# Tuning a nanobody against a Methanococcoides glyoxalase-family protein

The target is a glyoxalase/bleomycin resistance/extradiol dioxygenase family protein from Methanococcoides: MIKNTWVNLPVKSLNDSVEFFEKLGFKFNKQFDATNMLLNDNTMVTLVEEPQFKEFAQKEVADTKTTAEAVLVLQIESKDAVNELVDKAISLGAKETRDPHEHGPMFGRSFEDLDGHVWEVFFMNEDEMSKNDEC

The starting binder is a nanobody: QVQLVESGGGLVQPGGSLRLSCAASGFTLSSYWMYWVRQAPGKGPEWLSHMNPGSDTGKYTDSVKGRFTISRDNAKNTLYLQMNSLKPDDTAVYYCVAISVESIFSEYWGQGTQVTVSS

Structure prediction before any mutation:
Amino acid sequence: MIKNTWVNLPVKSLNDSVEFFEKLGFKFNKQFDATNMLLNDNTMVTLVEEPQFKEFAQKEVADTKTTAEAVLVLQIESKDAVNELVDKAISLGAKETRDPHEHGPMFGRSFEDLDGHVWEVFFMNEDEMSKNDEC
Amino acid sequence: QVQLVESGGGLVQPGGSLRLSCAASGFTLSSYWMYWVRQAPGKGPEWLSHMNPGSDTGKYTDSVKGRFTISRDNAKNTLYLQMNSLKPDDTAVYYCVAISVESIFSEYWGQGTQVTVSS
């Protein structure tokens, strides 16, 4: 059984990326490794500078200007939180390449971070829905 | 290719029952947000019921809670909506909708199945 998940992301500048994500409100475990970004209790993103990432992965780092290998998808608690996160990311140099998506209960936006990694952030409105056993 | 095909609609009297099916191909049903959505003439879409990815728990709006039951059969890759105690106000086209976990900007709709509840 999988207990914890770490995703390593290659970055061009560790300091710039840590500052970027900290200003977005992401938490880092600074006691031991200031590059370990906490998404929740069991999921983390580790920011790794490209030369070290290449050595760990035994492969070249992908060119995110023209290719993508992964999309990070975050479900968060409200439409306002989605907008605050993405608006802040754009103000810090991220790129928004798609219009917001709002269909039924889903509201979502995306951005490319400083290194061109694609992030999708969404809220699923369940306020008007409940299980049958709640009546 | 992702496809959703609804079936099981028809004409039924008030108080009756119908079971709608949504056969999915090109993807694994349990990996997506699966919804039943209905649209009555002259009204906007109503998102009635859903199952989250990896969950067997159905959720419902108040208008259908206690009368409708969403379920899925993973072996057949098919979503179901059991509709009991049908009312004339339930008359609509019912759609199966899949929202992707791979990209939140991708959603798929079936062609719909007509449900008509009248005396």

The site spans target strands carrying H101, H103, M106, E120, F122 and M124, with loops around R98, P105 and E126 to N132. Numbering runs sequentially along each chain, without an antibody scheme.

Every structure and binding outcome here is computed, not measured. Each design is compared with the baseline, the best so far. Swaps are always in the binder.

## Y35R, K59R, S103D and E107T

Problem: Binder Y35 rests on target P105, and K59 forms a salt bridge with target E126. S103 and E107 hydrogen-bond to target E120 and H103, respectively. Do these swaps make a better, worse or equivalent binder?

Solution: A far worse one, by prediction, with no reliable placement on the target. Setting aspartate beside target E120 could cause repulsion, but any of the swaps may contribute.

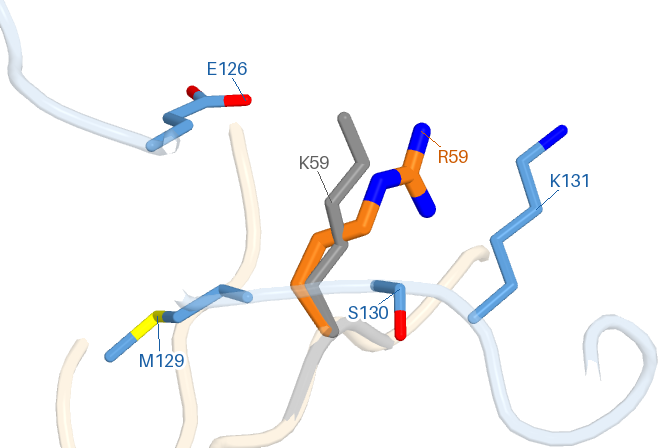
K59R, laid onto the earlier pose near target E126 and M129 to K131, with the old side chain gray, the new one orange and target residues blue. Here and below, any dashes link polar atoms that lie close in one sampled model; a bond that most other predictions lack is treated as absent in the text.

## Y35D, G58Y, V101T and F105L

Problem: Binder Y35 meets target P105, while F105 lies against target R98, H101, R109, S110 and E120. G58 and V101 only graze the target. Is this design a gain, a loss or neutral?

Solution: A large predicted loss, with no trustworthy pose. Removing both aromatic rings plausibly costs packing.

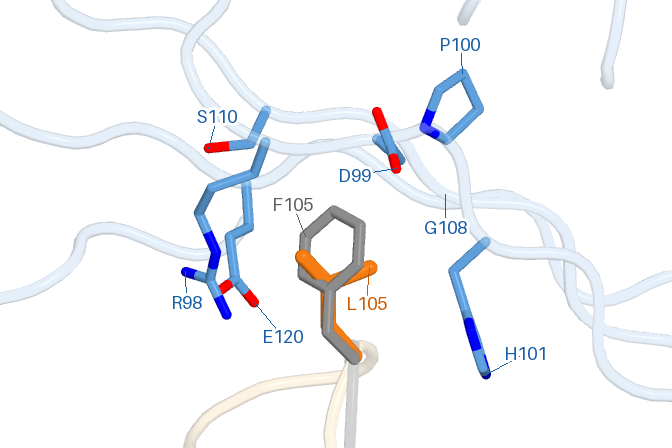
F105L among target R98, H101, S110 and E120.

## N52K and S106L

Problem: Binder N52 brushes target E126, and S106 has no lasting contact. Do these swaps affect binding?

Solution: They seem to: predicted binding weakens, and the model cannot place the binder confidently. The sparse original contacts don't explain why.

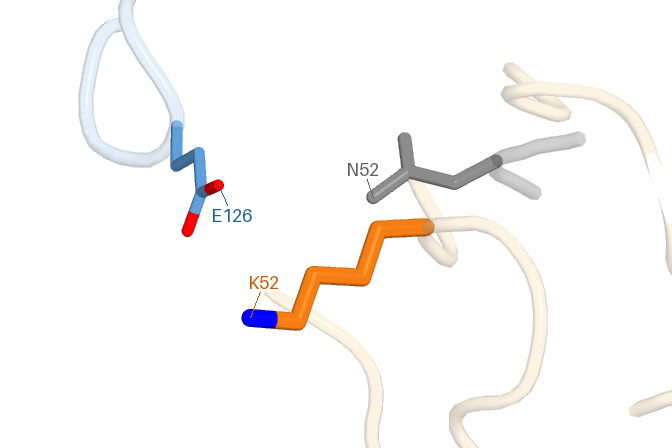
N52K beside target E126.

## E102R and F105W

Problem: Binder E102 skims target V73 and E120, and F105 occupies the patch by target R98 and H101. Should we worry that these swaps wreck binding?

Solution: No, predicted binding is about the same, so the baseline stays. W105 keeps the old ring's partners and adds target G108, while R102 remains peripheral. The patch apparently has room for a larger aromatic.

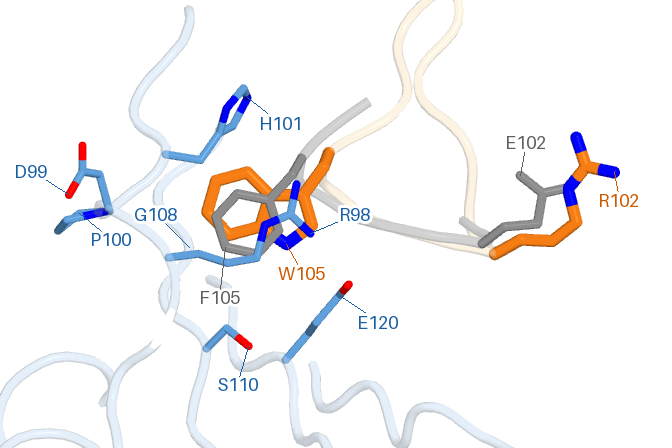
F105W and E102R, with target R98, H101, G108 and E120.

## K59R and I104V

Problem: Binder K59 pairs with target E126. I104 nestles against target M106, G108, E120 and F122, its backbone bonding to E120. True or false: these swaps strengthen binding.

Solution: False; predicted binding is essentially unchanged, and neither is kept. R59 loses the salt bridge and sits near the like charge of target K131, but gains target M129. V104 loses target G108 yet keeps the backbone bond, which may be what matters more.

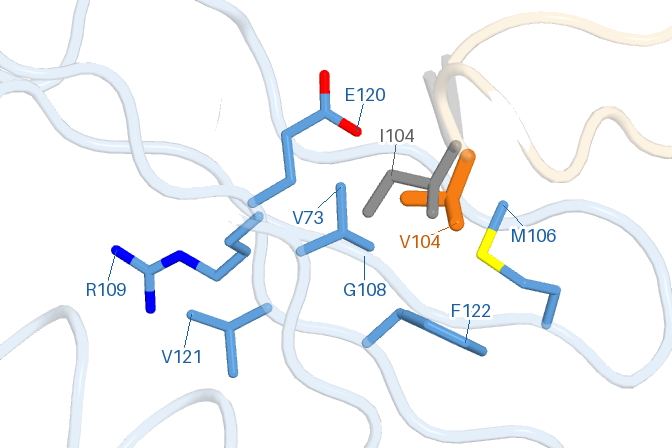
I104V near target M106, G108, E120 and F122.

## G58L and F105V

Problem: Binder G58 lightly touches target S130 and K131, and F105 covers the patch around target R98. Better binder, worse or equivalent?

Solution: Predicted to be far worse, with no dependable pose. Valine may underfill the patch, or position 58 may need glycine's small size.

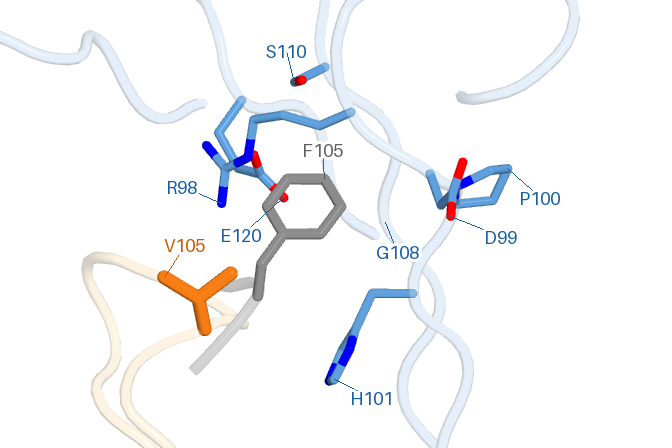
F105V near target R98, H101 and E120.

## W33Y, E102Q and E107D

Problem: Binder W33 leans on target F122 and M124, E102 is marginal, and E107 hydrogen-bonds to target H103. Gain, loss or neutral?

Solution: Neutral in the prediction, so the baseline holds. Y33 gives up target F122 but bonds to target Q75, perhaps an even trade. The shorter D107 still reaches target H103, and Q102 stays marginal.

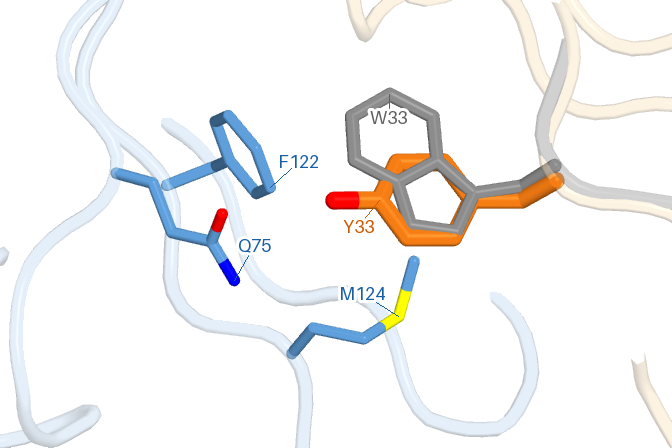
W33Y beside target Q75, F122 and M124.

## V101G

Problem: Binder V101, in CDR3, only grazes target V73. Does swapping it for glycine affect binding?

Solution: It seems to: predicted binding improves, making this the new baseline. G101 itself hardly touches the target, but binder W33 gains target Q75 and a hydrogen bond to target E126. Some contacts disappear, including binder K59's salt bridge. Glycine may let the loop settle more comfortably.

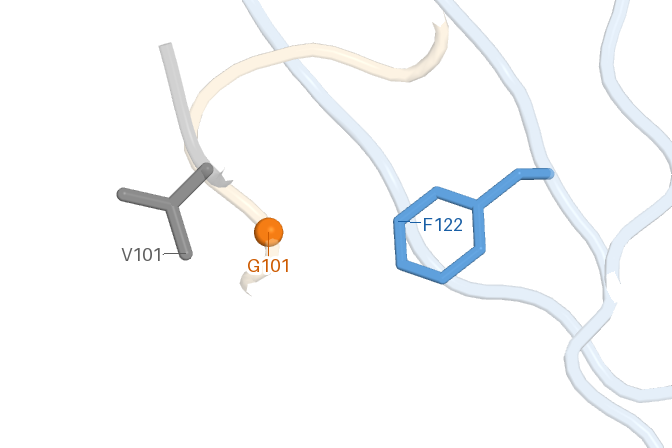
V101G near target F122.

## I99L, I104Y and F105L

Problem: Binder I99 touches target M124, and F105 meets target R98, H101 and E120. I104 fits among target M106, G108 and F122, with backbone bonds to target H101 and E120. Should we worry about these swaps?

Solution: Yes, binding is predicted to worsen. L99 adds target P105, but Y104 moves out to target R98 and L105 takes over much of its old pocket. The backbone bonds vanish, as does binder S103's bond to target E120. Tyrosine may be too bulky at 104.

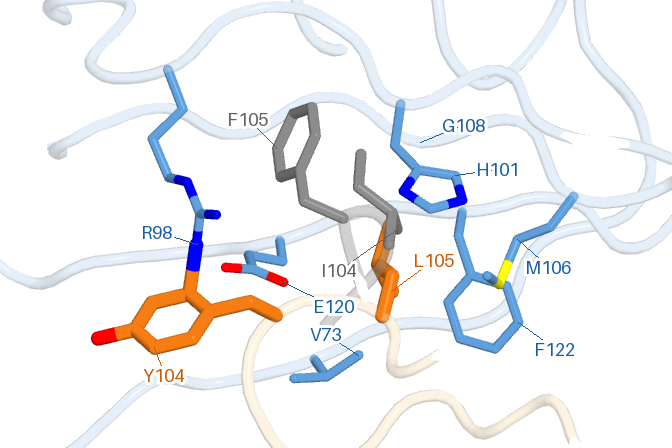
I104Y and F105L, with the old binder laid onto the new pose, near target R98, M106, E120 and F122.

## Y35W, S103G and E107D

Problem: Binder Y35 sits on target P105, while S103 and E107 bond to target E120 and H103, respectively. True or false: these swaps strengthen binding.

Solution: False; predicted binding gets much weaker, and no convincing pose emerges. E107D was tolerated earlier, which casts suspicion on the lost serine hydroxyl or the larger ring, without separating them.

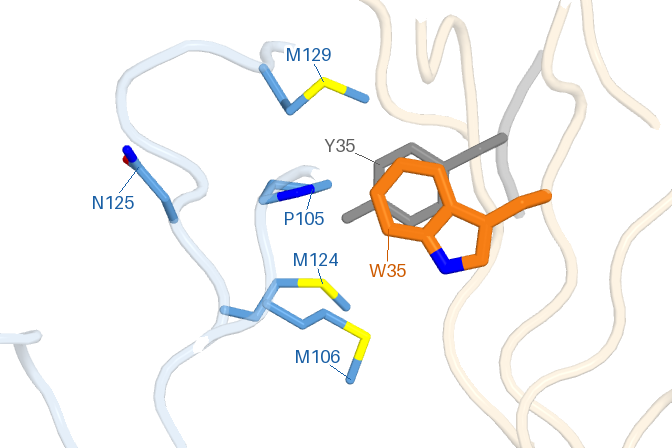
Y35W near target P105, M124 and M129.

## I99L and F105Y

Problem: Binder I99 contacts target M124, and F105 contacts target R98, H101 and E120. Better, worse or equivalent?

Solution: A better binder by prediction, and both swaps join the baseline. L99 adds target P105. Y105 trades target H101 for S110 and bonds to the backbone of target D99. A hydroxyl plausibly suits this polar patch, though the swaps share the credit.

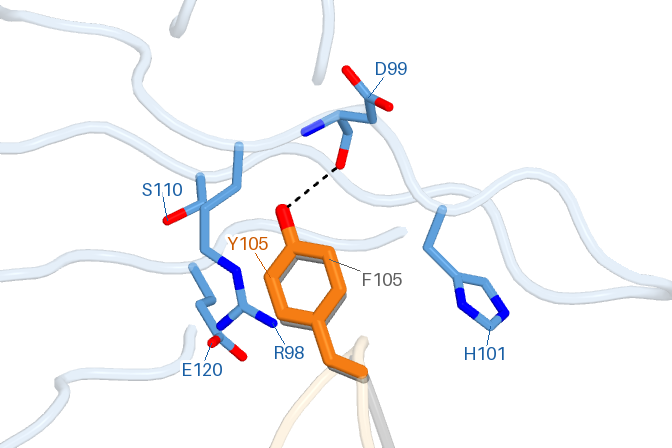
F105Y beside target R98, D99, S110 and E120.

## T57E, L99I and Y105F

Problem: Binder T57 lies along target K131, L99 touches target P105 and M124, and Y105 bonds to target D99. Gain, loss or neutral?

Solution: A predicted loss. E57 forms a salt bridge with target K131 and I99 keeps leucine's partners, but F105 loses the D99 bond, and binder W33 lets go of target E126. The new charge pair apparently cannot offset undoing the previous swaps.

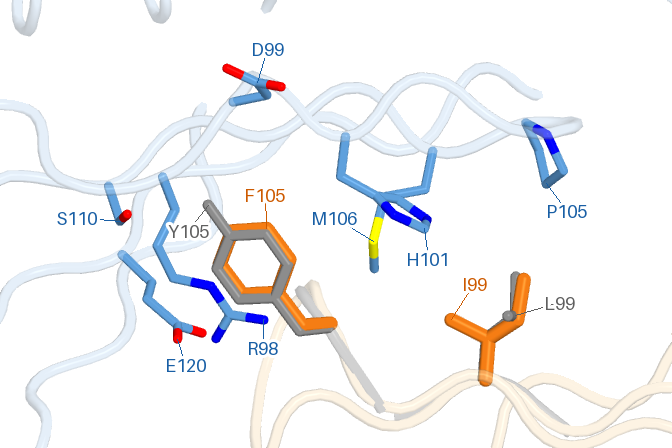
Y105F and L99I, with target R98, D99, P105 and M106.

## Y35W, T57I and E102Q

Problem: Binder Y35 now contacts target P105 and M129, T57 meets target K131, and E102 skims target V73. Do these swaps affect binding?

Solution: They seem to: predicted binding improves, and all three are carried forward. Each keeps its partners, while target E126 switches from binder W33 to H50, N52 and a salt bridge with K59. Larger hydrophobic side chains may fit more snugly. W35 is evidently tolerable, making S103G the likelier culprit earlier.

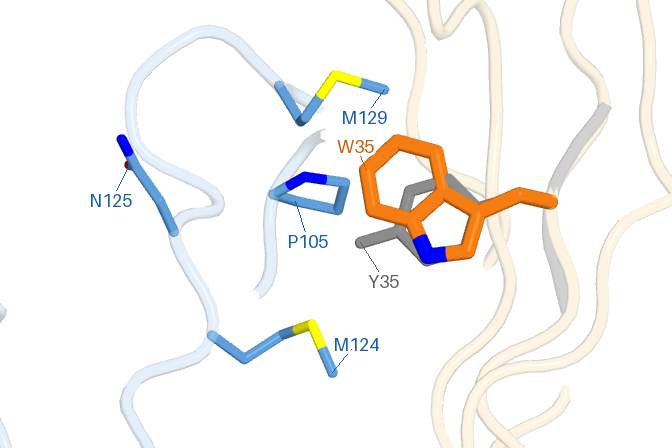
Y35W against target P105, M124 and M129.

## S31N, N52R, S106E and E107Y

Problem: Binder N52 hydrogen-bonds to target E126, and E107 touches target H101 and H103, bonding to the former. S31 and S106 have no stable contacts. Should we worry about these swaps?

Solution: No, they are predicted to enhance binding, and all enter the baseline. R52 takes over the salt bridge to target E126 from binder K59. Y107 lies against both histidines, and binder W109 gains a bond to target H103. N31 and E106 stay uninvolved. Charge pairing and ring packing may both help.

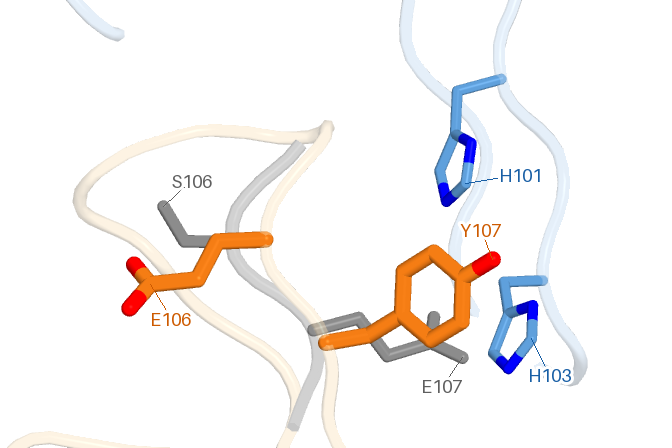
E107Y and S106E, with target H101 and H103.

## L99F, G101R and I104Y

Problem: Binder L99 contacts target P105, M106 and M124, and G101 brushes target V73 and F122. I104 fills its pocket, bonding to target H101 and E120. True or false: these swaps strengthen binding.

Solution: False; predicted binding is far weaker. F99 adds target H103, but R101 gains nothing. Y104 loses target F122 and its backbone bonds, and binder Y105 loses its hold on target E120 and its bond to S110. Added bulk probably crowds the loop.

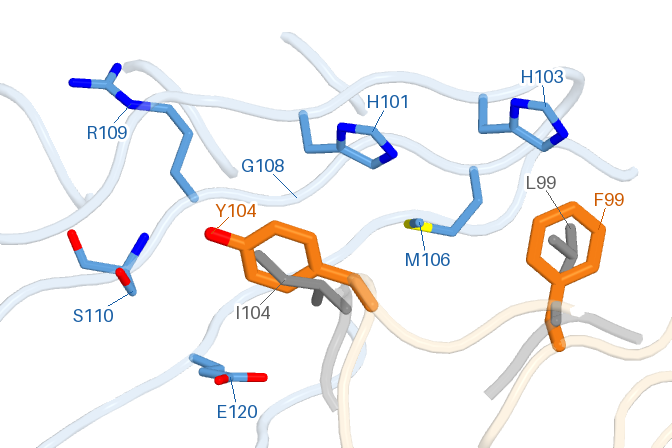
I104Y and L99F near target H101, H103, M106 and E120.

## What this target wants

The best design is the one completed by S31N, N52R, S106E and E107Y. It has a confidently modelled interface and is predicted to bind far better than the start: QVQLVESGGGLVQPGGSLRLSCAASGFTLSNYWMWWVRQAPGKGPEWLSHMRPGSDIGKYTDSVKGRFTISRDNAKNTLYLQMNSLKPDDTAVYYCVALSGQSIYEYYWGQGTQVTVSS

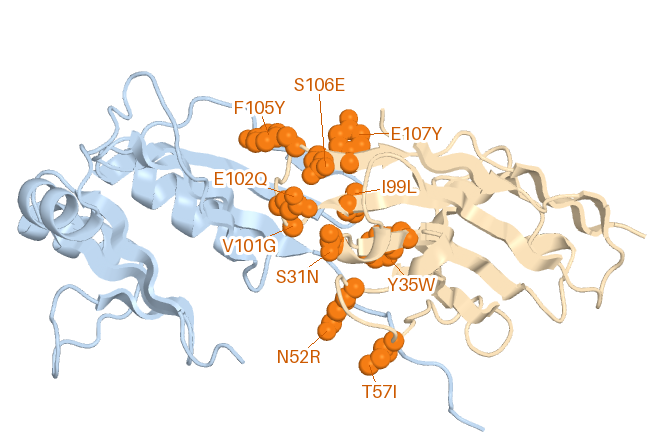
The final complex, with the target pale blue, the binder pale orange and changed side chains as orange spheres.

The predictions favor a CDR3 anchored on target E120, with serine at binder 103 and a compact, branched hydrophobe at 104. They favor glycine at binder 101 and an aromatic at 105, particularly tyrosine, which reaches target D99 and S110.

Binder W33, W35 and L99 cover the hydrophobic stretch of target P105, M106, F122 and M124. Binder R52 pairs with target E126, I57 lies along target K131, and Y107 meets the target histidines. Most of these choices arrived in groups, so their individual worth is uncertain. Binder framework residues W47, Y60, T61, K65, G66 and F68 also hold the target loops but were never varied.

The predictions argue against tyrosine at binder 104, small aliphatics at 105, charge at 35, bulk at 58 or 101, and losing S103, although each was tried only alongside other swaps.